# Editing a nanobody against an SRPBCC family protein

The target is an SRPBCC family protein from Actinomycetota, possibly a single domain of it.

Target sequence: MADVRVSKHYELPAQKMWDRIGDPSKLSEWHPAIEKTEMLDDGKRRINTVVGGALVSETILEQADRHHTFRIDDSPLPVGNLVATIRVRDEGEDACSVEWEATFEPVGVPAHEAVDLNRGFFQAGLDAL

Starting nanobody, numbered sequentially along the chain: DVQLQASGGGSVQAGGSLRLSCVASQNIRYMVAVGWYRQVPGSQRERVALIFFAIIQYAGSVEGRFTISRDNAKNSIYLQMNNLKPEDSAVYYCRAYNRGSYWGQGTQVTVSS

This is the structural model for those sequences.
Amino acid sequence: MADVRVSKHYELPAQKMWDRIGDPSKLSEWHPAIEKTEMLDDGKRRINTVVGGALVSETILEQADRHHTFRIDDSPLPVGNLVATIRVRDEGEDACSVEWEATFEPVGVPAHEAVDLNRGFFQAGLDAL
Amino acid sequence: DVQLQASGGGSVQAGGSLRLSCVASQNIRYMVAVGWYRQVPGSQRERVALIFFAIIQYAGSVEGRFTISRDNAKNSIYLQMNNLKPEDSAVYYCRAYNRGSYWGQGTQVTVSS
């Protein structure tokens, strides 16, 4: 079992950040590596097309105020049983942070390589906000 | 099931350039990541450059000197190596990721001072 966590601070209110990233269907609107996001099964499942055409299939496990959790069901990533949470934390009137974390089993590669790939994916998303 | 064939290595004097090529037996468009690694005898393979989705990463020691690229139509991955240093001498391997990873055969790069 491996884990990854990234976070970044932003100079805007938490609610404005949550309006931008809180809807799972909008991942392709802000993450630079996601070309298209599709919701299935009344919003319980998500299919992401990554740049280049590969598909990542997910189940939305929880949607709450200021965080949501998903599991990857099918993916070309070298990971299994990946469960991730993205969360917005209130840091004052004009500030917030976003935290993205996951746990997973490395598949077919050493654990540190799977961790590095997932850290890079999360960091790239946060850097684009 | 993915076969990777790396080529383009050779001997060059410091300051010179080489371009490595890696041809895949399957469509690399759908690979999560493609990259180049290198190994000096007695050491573990180290990552040199990686394309992970749309994100490109380089080892600090080669940043600004090496450029990774991919040509999905030719199922090929390239590493342009400029301003080579003796420290860059190694066996270079291409790698592709899809649920696990696949390695190419190594190609030797030797940089003389």

All structures and outcomes here are computed predictions, and none has been tested in an experiment.

## Position 54 in CDR2

The first design changes the binder's Ala54 to Val, which is predicted to enhance affinity. Alanine touches only the target's Val51, while valine also reaches Pro32 and Ala33, so the branched side chain probably covers this nonpolar patch better. Elsewhere, the binder's Arg47 gains a salt bridge to target Asp116, its Ile55 meets target Gly120, and its Arg29 loses a hydrogen bond to the backbone of target Gly52. Val54 is carried forward.

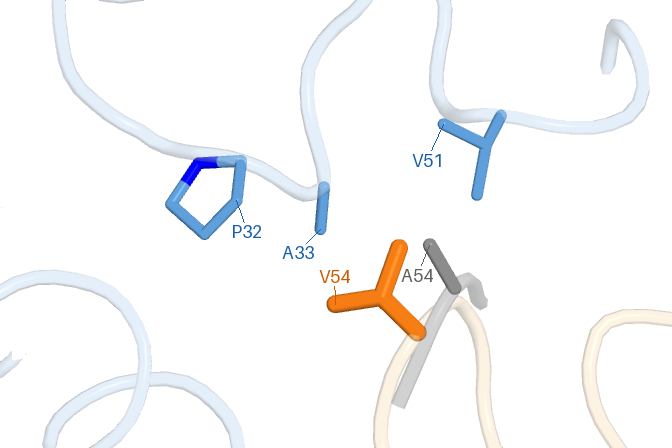
Ala54 to Val beside Pro32, Ala33 and Val51, with the old side chain gray, the new one orange and target residues blue. The close-ups each come from a single predicted structure, whose polar contacts are dashed; the text goes by what most predictions agree on, which may be fewer bonds.

## Positions 30 and 32 in CDR1

Changing the binder's Tyr30 to Asn is a predicted step backward from the best design so far. Tyrosine rests against target Gly53, but the asparagine version cannot be placed on the target with confidence, so the cause is unclear. Tyr30 stays.

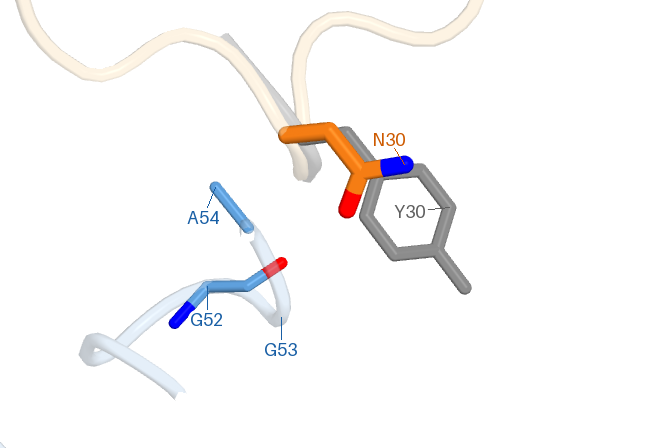
Tyr30 to Asn near the target's Gly52, Gly53 and Ala54.

Val32 to Tyr is predicted to leave the nanobody a poorer binder. Valine sits against the target's Pro76 and Leu77, and no reliable arrangement emerges with tyrosine. The large ring may not fit beside this loop, and valine is kept.

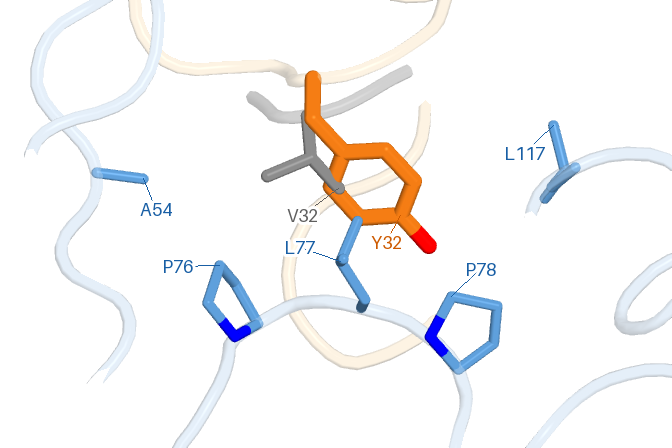
Val32 to Tyr with the target's Pro76, Leu77, Pro78 and Leu117.

## Position 53 in CDR2

In this model, Phe53 to Ile appears to make the nanobody far better at binding the target. Phenylalanine contacts the target's Ala33, Val50, Val51, Leu77 and Phe121, and isoleucine keeps all but Leu77. Its shape may let the surrounding residues settle more favorably: the binder's Arg29, Leu50 and Ile55 now meet target Gly52, Leu117 and Phe121 respectively, though its Val54 leaves target Pro32. The best design so far now carries Ile53 and Val54.

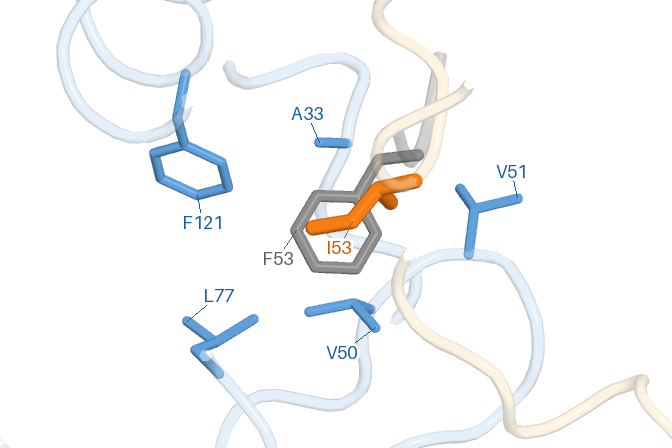
Phe53 to Ile among the target's Ala33, Val50, Val51, Leu77 and Phe121.

## CDR1 and the target's glycines

On this prediction, changing the binder's Tyr30 to Asp would make binding much weaker. Tyrosine lies on target Gly53, while the aspartate complex is too uncertain to interpret. One possibility is that a negative charge is costly beside glycine, which offers no countercharge. The edit is dropped.

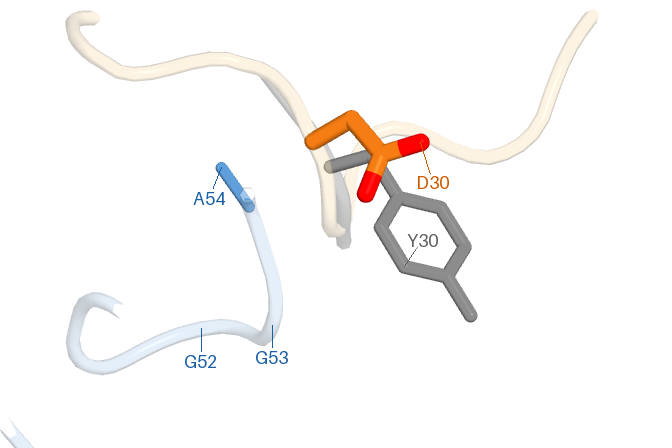
Tyr30 to Asp near the target's Gly52, Gly53 and Ala54.

My read of the prediction for the binder's Arg29 to Lys: probably a large loss in affinity. Arginine leans on target Gly52, and the lysine design has no dependable placement. Both are positively charged, so arginine's reach or flat guanidinium group may be what matters. Arg29 remains.

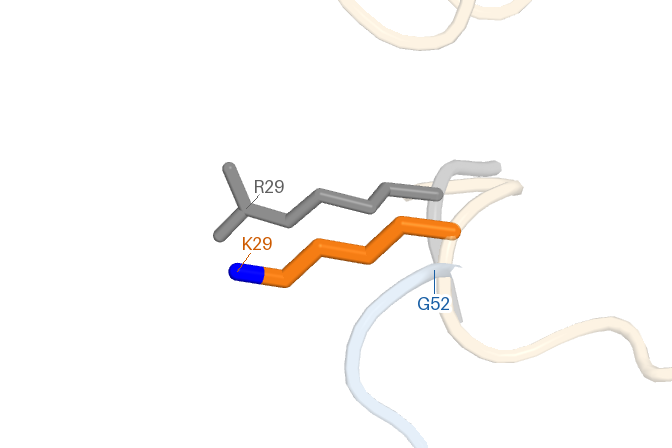
Arg29 to Lys beside the target's Gly52.

## CDR2 along the target's helix

The binder's Gln57 to Met is computed to be an affinity-enhancing edit. Glutamine hydrogen-bonds to the backbone of target Asp116, whereas methionine lies against target Leu117, plausibly a good match for a flexible, nonpolar chain. The binder's Arg47 also gains a salt bridge to target Glu113, while its Leu50 and Ile55 lose touch with target Leu117 and Phe121 respectively. Met57 joins Ile53 and Val54.

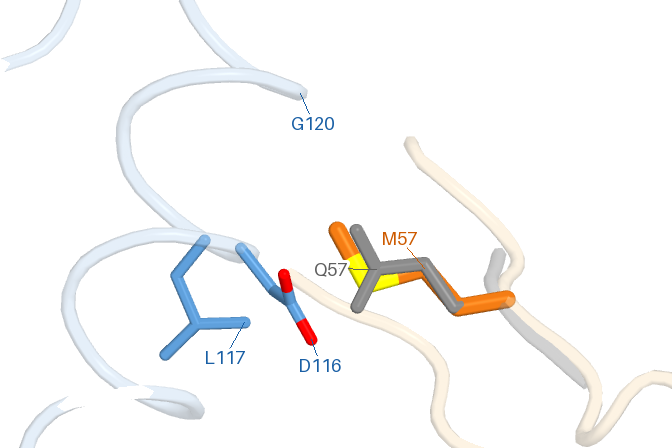
Gln57 to Met alongside the target's Asp116, Leu117 and Gly120.

## Position 30 in CDR1

On this updated binder, Tyr30 to Asn is predicted to be neither a gain nor a loss. Asparagine gives up the ring's contact with target Gly53 and only grazes target Gly52 and Ala54. The same edit was unfavorable before Ile53 and Met57 arrived, so its effect seems to depend on the rest of the design, although the contacts don't show how. Tyr30 is retained.

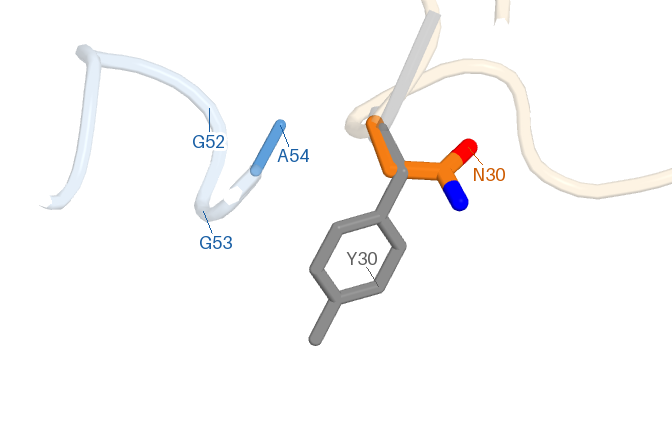
Tyr30 to Asn with the target's Gly52, Gly53 and Ala54.

## The CDR3 contacts

Against the best design so far, Tyr97 to Thr is predicted to leave the nanobody a far poorer binder. Tyrosine spans the target's Leu77, Pro78 and Val109, while threonine merely brushes Val109 and is probably too short to cover this hydrophobic surface. The salt bridge from binder Arg47 to target Glu113 also disappears. Tyr97 stays.

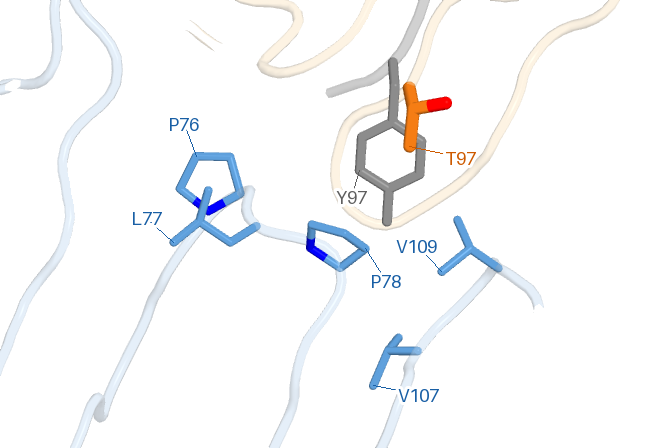
Tyr97 to Thr facing the target's Leu77, Pro78 and Val109.

In this model, Arg95 to Val appears to make the nanobody much worse at binding. Arginine forms a salt bridge with target Glu113, and the short, uncharged valine finds no lasting partner. The binder's Arg47 loses its own bridge to that glutamate, and its Tyr30 and Ile55 come away from target Gly53 and Gly120. This suggests that Arg95, which is kept, helps position the wider interface.

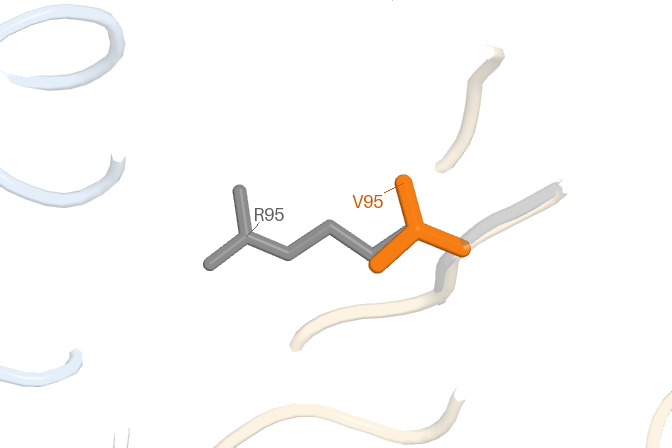
Arg95 to Val, with the old binder laid onto the new pose and no target residue close enough to draw.

## The hydrophobic stretch of CDR2

On this prediction, changing the binder's Val54 to Leu would weaken binding. Both side chains touch target Val51, but leucine trades target Ala33 for Pro32. With alanine and leucine both behind it, valine seems to have the size and branching that suit this spot, and it stays.

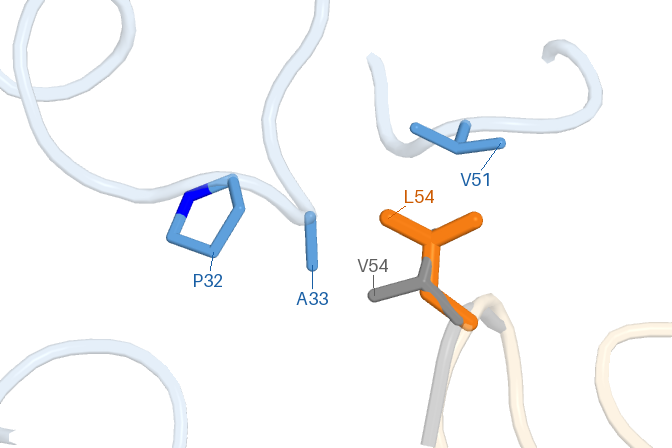
Val54 to Leu beside the target's Pro32, Ala33 and Val51.

For the binder's Ile55 to Gly, I read the prediction as a probable steep loss in affinity. Isoleucine rests on Gly120 and Ala124 of the target's helix, and how the glycine design would sit is unresolved. Those small helix residues leave room for a bulky partner, so glycine may leave a gap as well as loosen the loop. The edit is discarded.

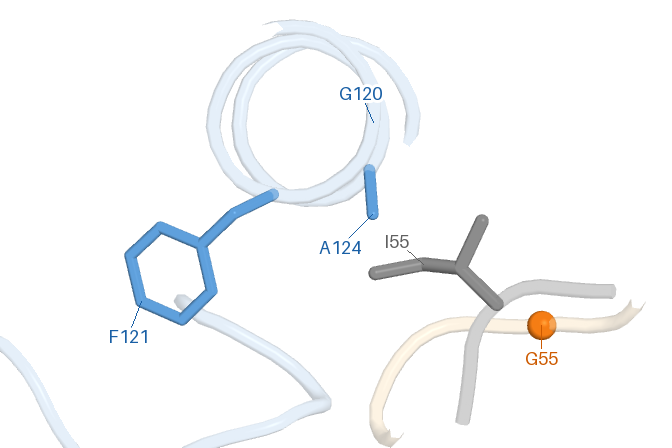
Ile55 to Gly near the target's Gly120, Phe121 and Ala124.

Trimming the binder's Ile53 to Val is predicted to reduce affinity. Valine keeps the target's Ala33 and Val51 but no longer reaches Val50 or Phe121. Being one carbon smaller, it probably underfills the site, and Ile53 remains.

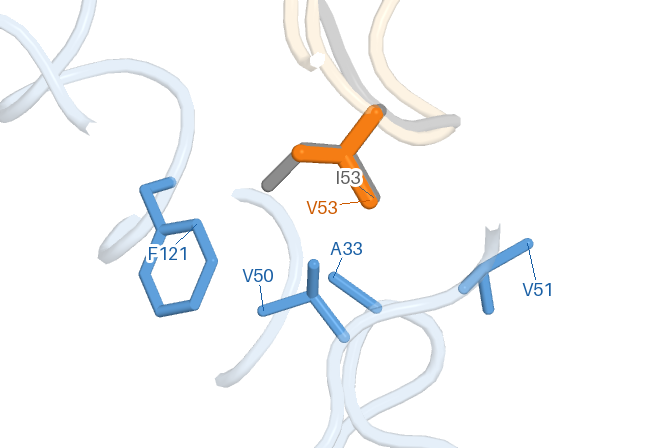
Ile53 to Val among the target's Ala33, Val50, Val51 and Phe121.

Enlarging the binder's Ile53 to Trp is a step backward in predicted binding. Tryptophan holds the target's Val50 and Phe121 but swaps its Ala33 and Val51 for its Ala54 and Leu77. The binder's Ile55 and Met57 gain helix contacts, while its Arg29, Tyr30 and Val32 lose target Gly52, Gly53 and Leu77 respectively. The bulky ring may be nudging CDR1 away, and isoleucine is kept.

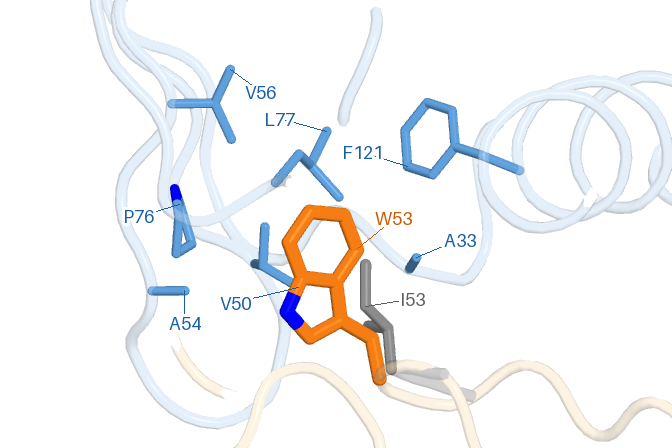
Ile53 to Trp with the target's Ala33, Val50, Ala54, Leu77 and Phe121.

## The aromatic ring in CDR1

The binder's Tyr30 to Phe is predicted to leave binding about unchanged. Either ring lies against target Gly53, which suggests that the hydroxyl contributes little. The edit is not adopted.

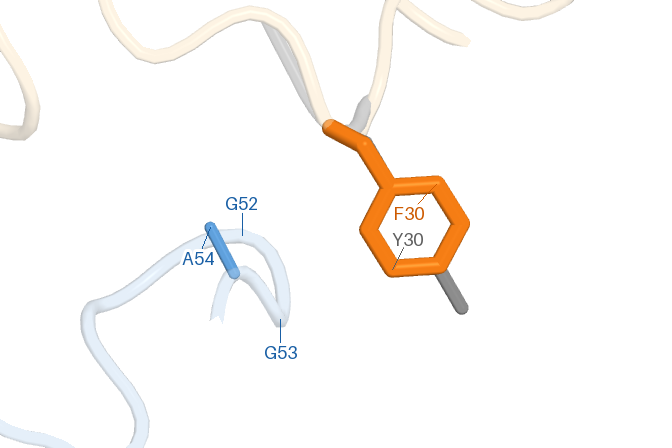
Tyr30 to Phe near the target's Gly52, Gly53 and Ala54.

## The whole interface

The best design overall combines Phe53 to Ile, Ala54 to Val and Gln57 to Met, and is predicted to bind far better than the starting nanobody.

Final sequence: DVQLQASGGGSVQAGGSLRLSCVASQNIRYMVAVGWYRQVPGSQRERVALIFIVIIMYAGSVEGRFTISRDNAKNSIYLQMNNLKPEDSAVYYCRAYNRGSYWGQGTQVTVSS

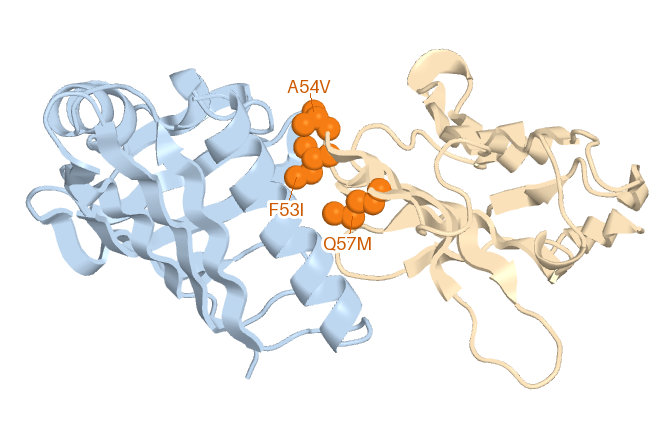
The final complex, with the target pale blue, the binder pale orange and the side chains that differ from the start as orange spheres.

The predictions favor a binder with a hydrophobic, carefully sized CDR2. Isoleucine suits position 53, against the target's Ala33, Val50, Val51 and Phe121, and valine suits position 54. Along the target's helix, they favor isoleucine at binder position 55 and methionine at 57. The binder's Phe52 also contacts the hydrophobic surface, though it was never varied.

Around that core, they favor the binder's Arg95 paired with target Glu113, and its Tyr97 spread over target Leu77, Pro78 and Val109. Its unedited Arg47 bridges to target Glu113 and Asp116, and its Arg99 to target Asp74. In CDR1, arginine is preferred at 29 and compact valine at 32. Position 30 accepts tyrosine or phenylalanine, and tolerates asparagine in the final background.

The predictions argue most strongly against shrinking the binder's Ile55, Arg95 or Tyr97, or placing lysine at 29 or aspartate at 30. They also disfavor tyrosine at 32, leucine at 54, and either valine or a large aromatic ring at 53.